# Minibinder recognition of holo-[acyl-carrier-protein] synthase

The target is holo-[acyl-carrier-protein] synthase from Cellvibrionales.

Target sequence: MIIGVGTDILKISRIKDTFGKYGDRFAKKILCVAELDIFNDKNKSISFLAKRFSAKEAASKALGTGIRGVSWHDFEIKNNNIGAPELILTGEAKIRMGEIGARKTLISLSDESDYVLSFVVLF

Starting binder: GEKPATEEQFEKLKELADRIEEKEGEPSSPAYFFFVAFLNDDDELTYEEAKELIKEFEEILNQ

Modelled complex:
């Protein structure tokens, strides 16, 4: 049974401008440690940062809290064995997931030159 | 070290962010996105960062 659905569409230039002004201070607040390592390995790719920002926004919407109710670091996106994104919830976000009766996550990310779209299902 | 934002500054920023969201629907400024990164109580925004963000948010609201 689907418990929650979240979507986010994000103009990449907004992340570019924010990172341009605030730098690593901004990126460190959004990205988990493992994600920050990948971000740095990718020469601080704005597209990577934007995808993570959007994915976590979508996840928080699916959870019903919005990002104001949980931490950015409560969400981590990894690639599985076939290269598909996998969403892992920890901390307060995991507690909230359990409270709404969801046990599993699915995530899909898509991007064009100007935008990222993220879609999260909790079930 | 660095002084943290006061509770008054943080509450002010949350109020201003709500007003920006209401006015713009889809906020676009770097200051807004930076503040959104610090929304939970466990993260520390500095006093100087909060002071500057308040100034920027007030300018957005005044056009």
């Amino acid at each position: 049974m689907i418990i929650g659905v979240g979507t986010d569409i994000l103009k990449i230039s907004r992340i570019k401008d924010t990172f341009g002004k605030y730098g690593d201070r901004f990126a460190k607040k959004i990205l988990c440690v493992a994600e920050l390592d990948i971000f740095n390995d990718k020469n601080k790719s704005i597209s990577f940062l934007a995808k993570r920002f959007s994915a976590k926004e979508a996840a928080s919407k699916a959870l019903g809290t919005g990002i104001r109710g949980v931490s950015w670091h409560d969400f981590e996106i990894k690639n599985n064995n076939i290269g598909a994104p996998e969403l892992i919830l920890t901390g307060e976000a995991k507690i909230r997931m359990g409270e709404i009766g969801a046990r599993k996550t699915l995530i899909s990310l898509s991007d064009e030159s100007d935008y990222v779209l993220s879609f999260v299902v909790l079930f | 070290g660095e002084k943290p934002a006061t509770e008054e500054q943080f509450e002010k920023l949350k109020e201003l962010a709500d007003r920006i969201e209401e006015k713009e629907g889809e906020p676009s400024s770097p200051a807004y996105f930076f503040f959104v990164a610090f929304l939970n109580d466990d993260d520390e925004l500095t006093y100087e960062e909060a002071k500057e963000l308040i100034k920027e948010f007030e300018e957005i609201l005044n056009q």

All structures and binding effects described here were computed, and they would need to be confirmed by experiment.

## Around the binder's second helix

The first step, E21D, was predicted to diminish binding. Neither glutamate nor the shorter aspartate held a steady target contact from this spot in the binder's first helix. Binder Asn40 gained a hydrogen bond to the backbone of target Arg68, so the contacts did not explain the decline. The starting design remained the template.

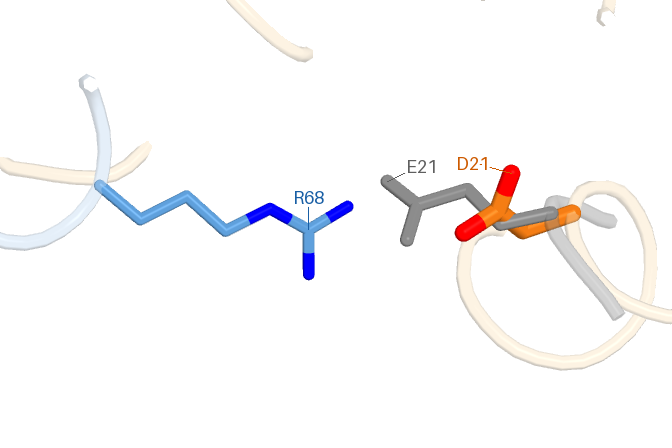
E21D near target Arg68, with the old side chain gray, the new one orange and target residues blue. Only one of the repeated predictions is pictured each time, with dashes for its possible hydrogen bonds; the text follows the consensus of the predictions, so the two can differ.

With E44W, the modelled interaction got much weaker. This binder loop residue kept its backbone hydrogen bond to target Arg25, and binder Phe33 gained packing against target Ile15. Replacing an acid with a bulky ring may have been costly beside a positively charged surface.

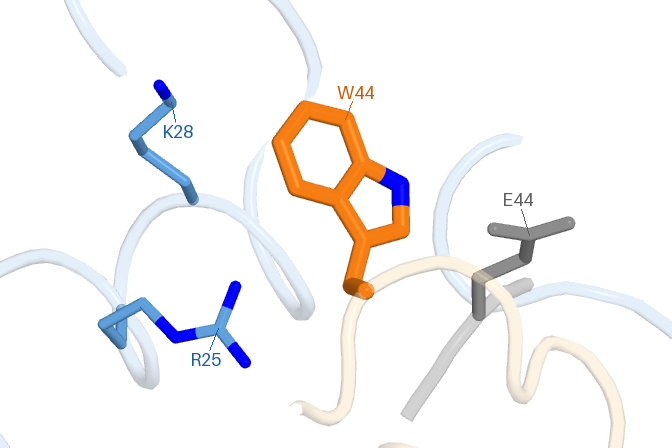
E44W with target Arg25 and Lys28.

A31Y gave a poorer predicted binder. In the binder's second helix, alanine had only grazed target Tyr22, whereas tyrosine lay against target Thr18, Lys21 and Tyr22. Despite the added contact, the ring may have crowded the helix.

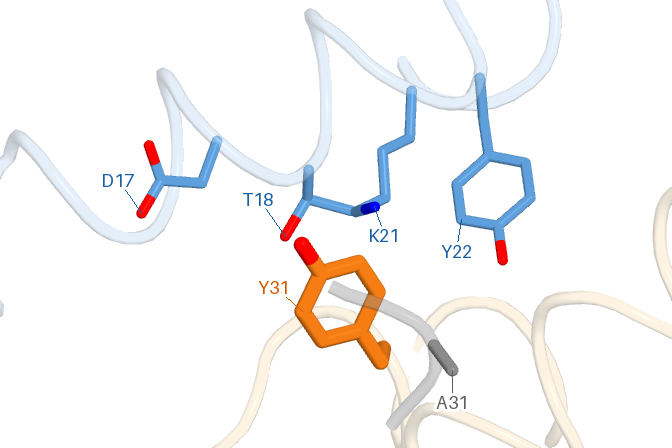
A31Y with target Asp17, Thr18, Lys21 and Tyr22.

A17L left predicted binding essentially unchanged. Alanine in the binder's first helix had no lasting target contact, and leucine merely brushed target Arg68. Binder Phe33 and Val36 gained packing on target Ile67 and Arg68, respectively, without evident benefit.

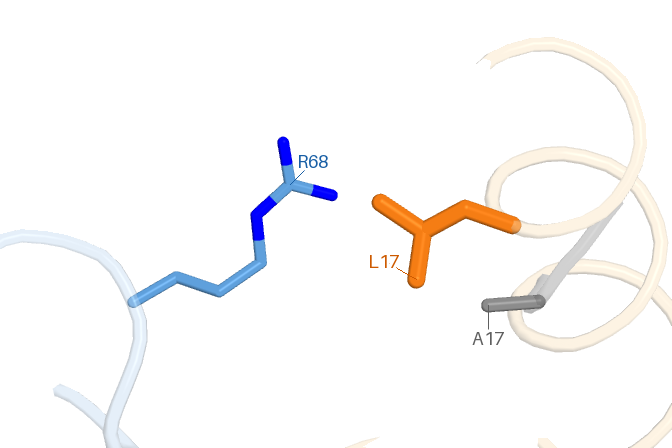
A17L beside target Arg68.

The calculation was indifferent to F34Y. Both rings rested on target Tyr22, Arg25 and Phe26, and the new hydroxyl allowed a hydrogen bond to Arg25. That bond may only have repaid the cost of taking the hydroxyl out of water.

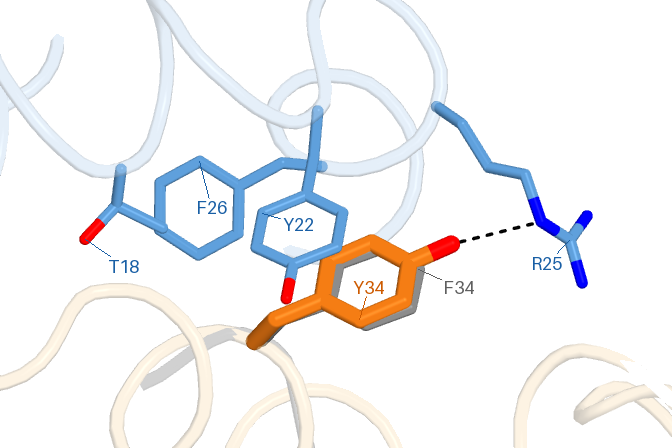
F34Y with target Thr18, Tyr22, Arg25 and Phe26.

D43S made little difference to the modelled interaction. Serine gave up the loop aspartate's packing and salt bridge with target Lys29, but binder Asn40 and Glu44 took up contacts with that lysine, perhaps compensating. None of these edits was carried forward.

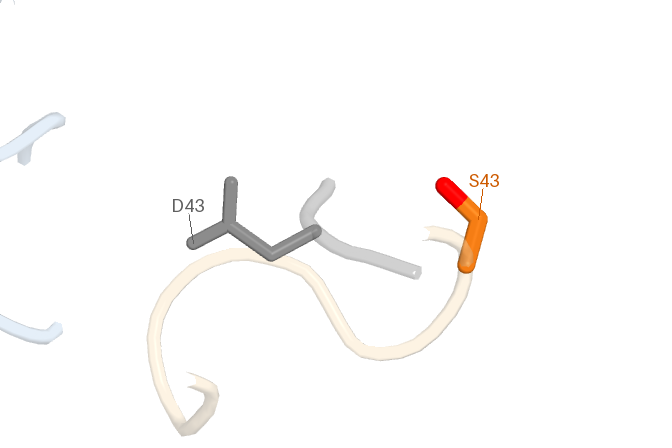
D43S, with the old binder overlaid on the new pose.

## The end of the second helix

N40D was predicted to boost binding. Asparagine had only skimmed target Val70 and Ser71. Aspartate formed a salt bridge with target Lys29, packed against target Ile67, Ser71 and Trp72, and hydrogen-bonded to Ser71 and the Trp72 backbone. Since the two side chains are similar in size, the negative charge probably made the difference. This design became the template.

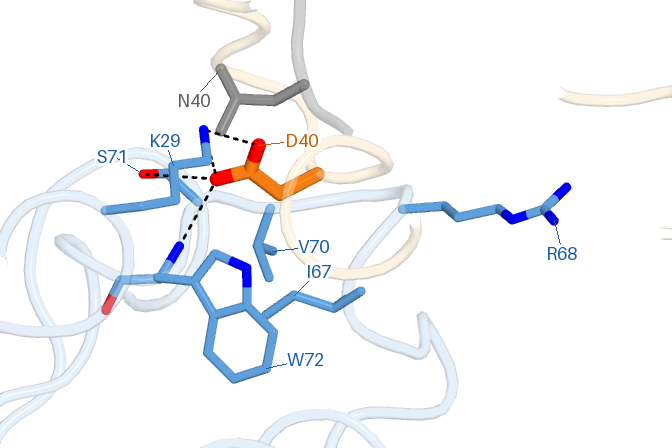
N40D with target Lys29, Ile67, Ser71 and Trp72.

The next step, D40Y, was disfavored by the calculation. Tyrosine still lay against target Ile67 and Trp72, but lost the salt bridge and hydrogen bonds. This supported the idea that polar pairing mattered more than bulk here, and Asp40 stayed.

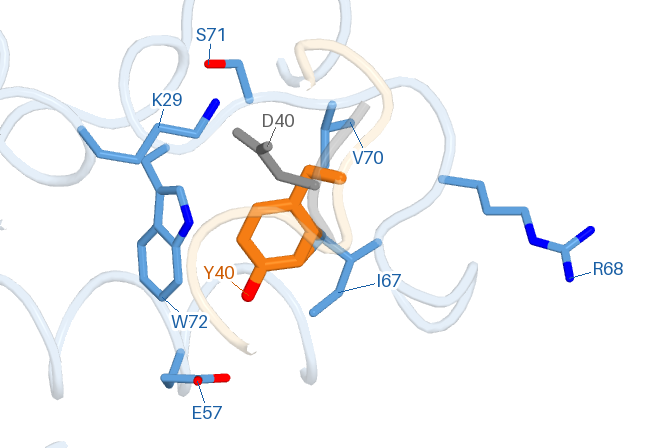
D40Y with target Lys29, Ile67, Ser71 and Trp72.

Predicted binding held steady with L39M. Leucine and methionine both packed against target Arg68, whose long side chain apparently accepted either greasy partner. The template kept leucine.

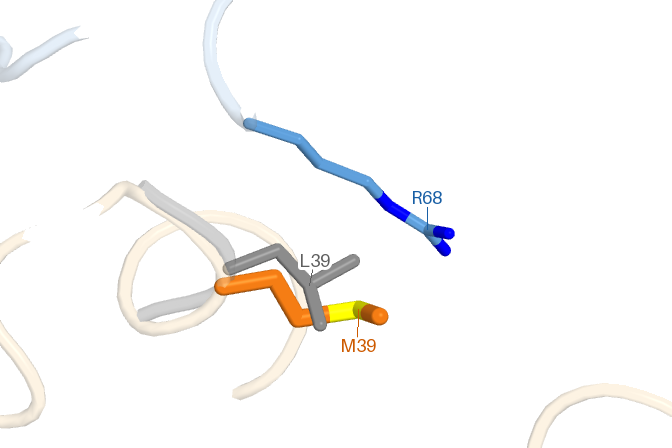
L39M beside target Arg68.

## The face of the second helix

P30Y gave a much poorer predicted binder. Proline, early in the binder's second helix, had sat against target Asp17 and Lys21. With tyrosine, no reliable binding arrangement emerged, so its contacts could not be assessed.

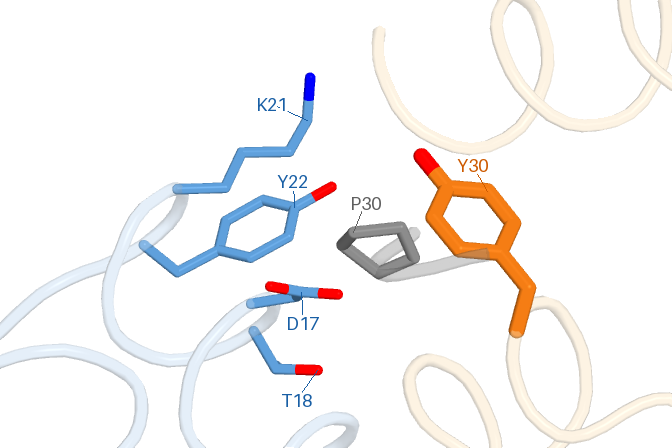
The P30Y variant overlaid on the earlier pose, with target Asp17, Thr18, Lys21 and Tyr22.

P30K, too, was strongly disfavored by the calculation. Lysine might have paired with target Asp17, but the binder could not be placed with confidence. The failure of such different replacements suggested a need for proline's compact, rigid ring, which suits the start of a helix.

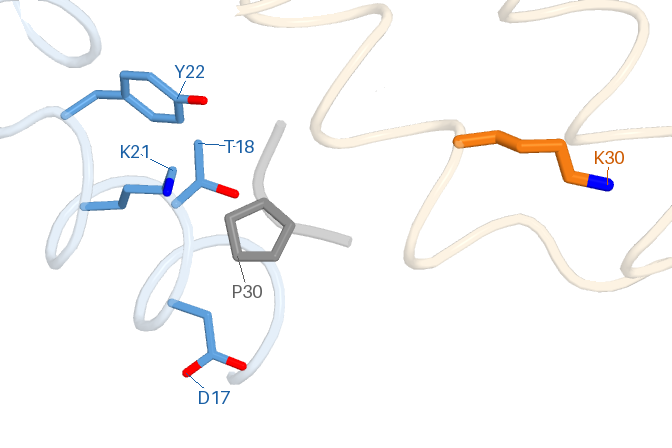
The P30K variant overlaid on the earlier pose, with target Asp17, Thr18, Lys21 and Tyr22.

A37L was predicted to diminish binding sharply. Alanine had made a backbone hydrogen bond to target Trp72. Leucine instead met target Tyr22 and Phe26 in a shifted pose, where binder Pro30 left target Asp17 and Lys21, and binder Phe34 left target Tyr22. The larger side chain probably prevented the helix from lying as before.

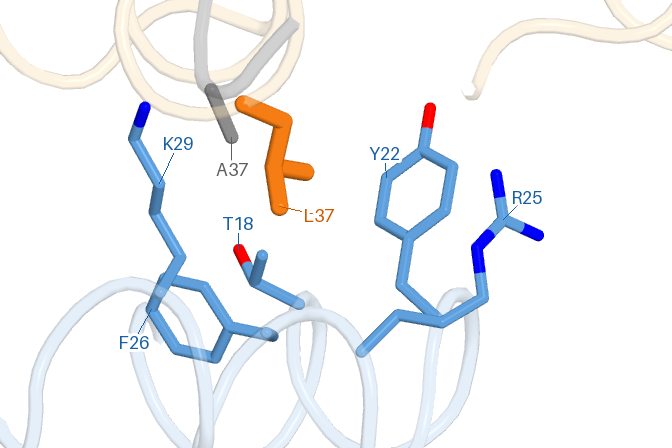
A37L with target Tyr22, Arg25, Phe26 and Lys29, the old binder overlaid on the new pose.

The modelled interaction also got far weaker with A37Y. No dependable pose was found to replace the one in which alanine bonded to target Trp72, again suggesting little room at this position. The template still carried only N40D.

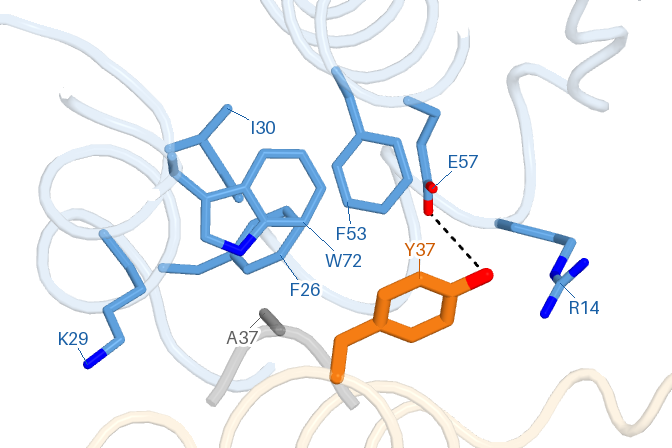
A37Y with target Phe26, Lys29, Phe53 and Trp72.

F33Y gave a better predicted binder. Phenylalanine had packed against target Leu10, Arg14, Ile15, Thr18, Phe26 and Phe53. The binder now shifted, placing tyrosine against target Phe53, Ile67 and Trp72. Binder Pro30 left target Asp17 and Lys21 for much of the patch the ring had vacated.

Binder Glu21 gained a salt bridge with target Arg68, and binder Ser28 a hydrogen bond to target Arg14, although binder Glu26 came near the like charge of target Glu57. The more polar ring may have preferred its new surroundings, with the benefit coming from the rearrangement as a whole. The template now carried N40D+F33Y.

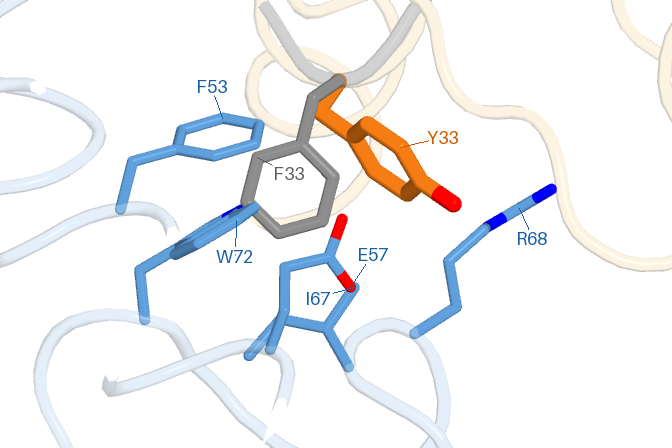
F33Y with target Phe53, Glu57, Ile67, Arg68 and Trp72, the old binder overlaid on the new pose.

Tried on this template, A37Y was predicted to diminish binding greatly. Alanine now rested on target Lys29, and tyrosine kept that contact while also reaching target Trp72. The contacts alone did not explain the loss, but bulk at position 37 had now fared badly on both templates.

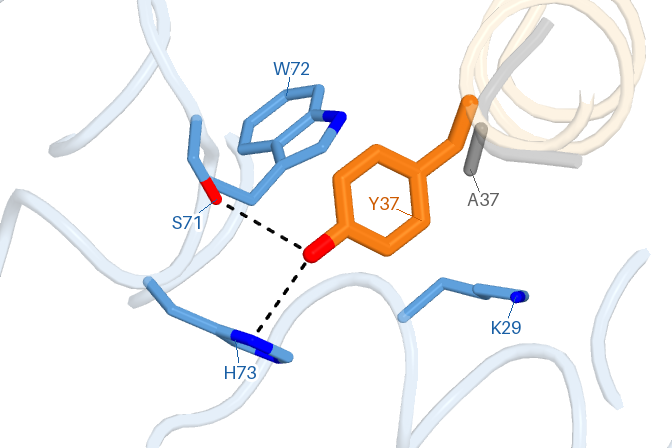
A37Y with target Lys29, Ser71, Trp72 and His73.

## The loop after the second helix, and the hydrophobic patch

D43G was neither favored nor disfavored by the calculation. Glycine lost the aspartate's salt bridges to target Arg25 and Lys29, and binder Glu21 and Asp41 lost salt bridges too. Meanwhile, binder Asp40 paired with target Arg68, and the backbone of binder Asp42 bonded to target Lys29. The acidic stretch seemed able to redistribute its contacts. The template was unchanged.

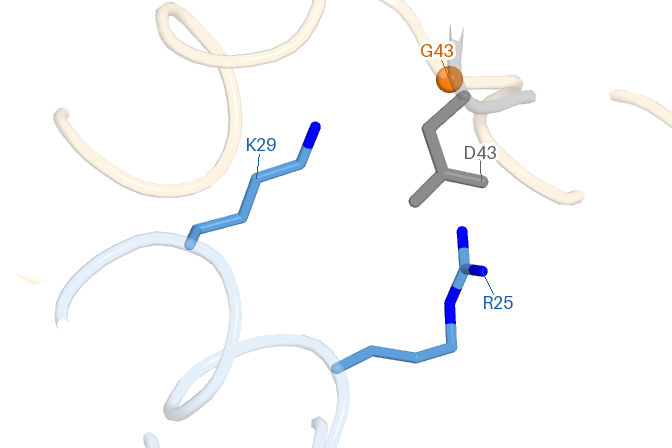
D43G with target Arg25 and Lys29.

With P30E, the modelled interaction got much weaker. Proline had been nestled against target Arg14, Ile15, Thr18, Phe26 and Phe53. In a shifted pose, glutamate lay against target Asp17, Thr18 and Lys21, close to the aspartate's negative charge, and the bonds from binder Glu21 and Ser28 disappeared. Repulsion may have contributed, but losing proline was the feature shared by every edit here.

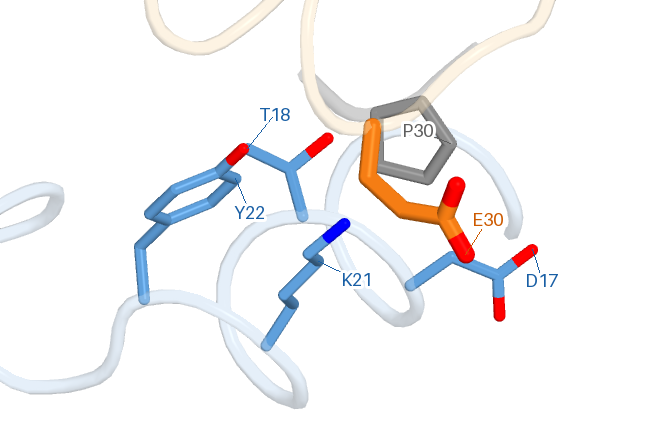
P30E with target Asp17, Thr18, Lys21 and Tyr22, the old binder overlaid on the new pose.

D43Y produced a far poorer predicted binder. Tyrosine lost the salt bridges to target Arg25 and Lys29 and found no stable contact. Because serine and glycine had been tolerated, lost charge alone was an unlikely cause, and the large ring may have suited the loop poorly.

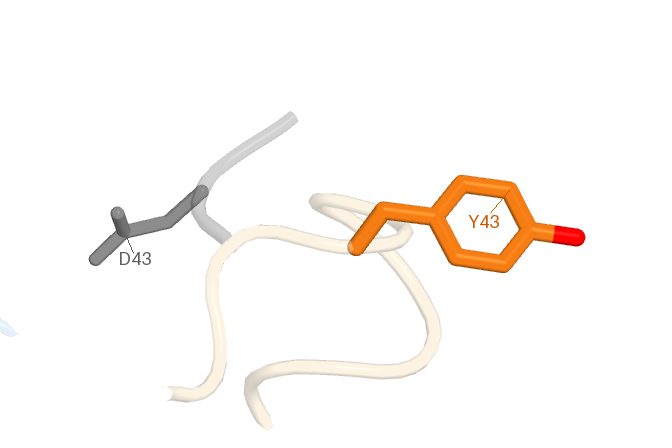
D43Y, with the old binder overlaid on the new pose.

Y33H had no appreciable effect on predicted binding. Histidine kept the packing on target Phe53 and Trp72, lost that on target Ile67, and hydrogen-bonded to target Glu57, which binder Glu26 no longer approached. The smaller polar ring seemed an even trade, and Tyr33 was retained.

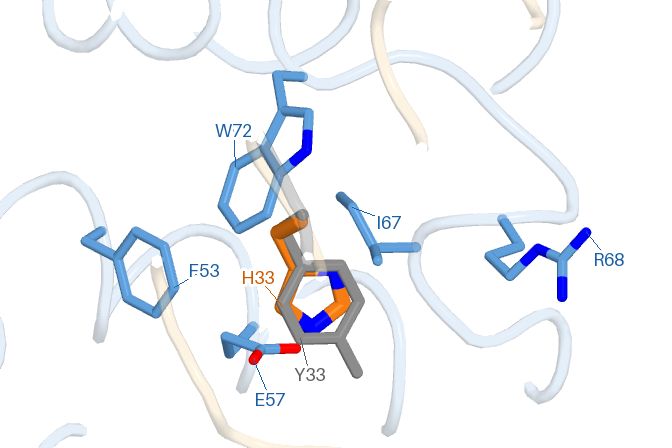
Y33H with target Phe53, Glu57, Ile67, Arg68 and Trp72.

## The assembled interface

The best design carried N40D+F33Y. It was a far better predicted binder than the starting design, and its interface was modelled with confidence.

Final binder: GEKPATEEQFEKLKELADRIEEKEGEPSSPAYYFFVAFLDDDDELTYEEAKELIKEFEEILNQ

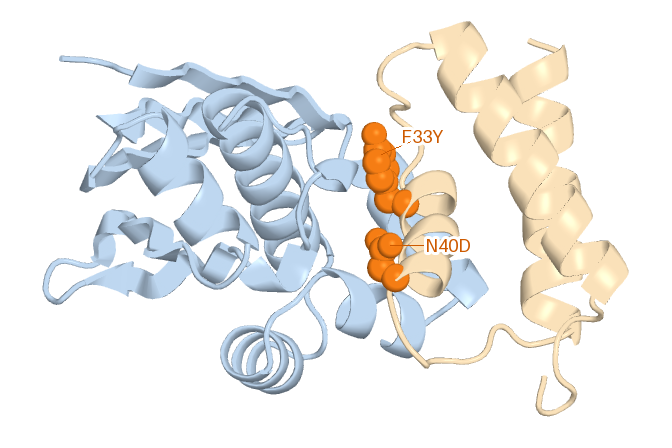
The final complex, with the target pale blue, the binder pale orange and the changed side chains as orange spheres.

The predictions favored a binder whose second helix lay closely against the target's hydrophobic residues. Binder position 30 called for proline, which settled near target Ile15, Phe26 and Phe53. Position 33 did best with a polar aromatic ring, tyrosine or histidine, against target Phe53 and Trp72. Position 34 accepted phenylalanine or tyrosine against target Tyr22, Arg25 and Phe26, while position 37 needed to stay small.

Around this core, acidic binder residues met the target's positive charges: Glu21 paired with target Arg68, Asp41 and Asp43 with target Lys29, Asp43 and Glu49 with target Arg25, and Glu52 and Glu56 with target Lys21. Of these, Asp43 could give way to a small neutral residue, and the others were not tested in the final pose. Aspartate was favored at binder position 40, although the contacts it first made did not persist after the binder shifted.

The calculations argued against replacing binder Pro30, shortening Glu21 in the starting design, enlarging Ala31 or Ala37, and putting large aromatic rings at binder positions 40, 43 or 44. Extra contact alone did not reliably improve predicted binding.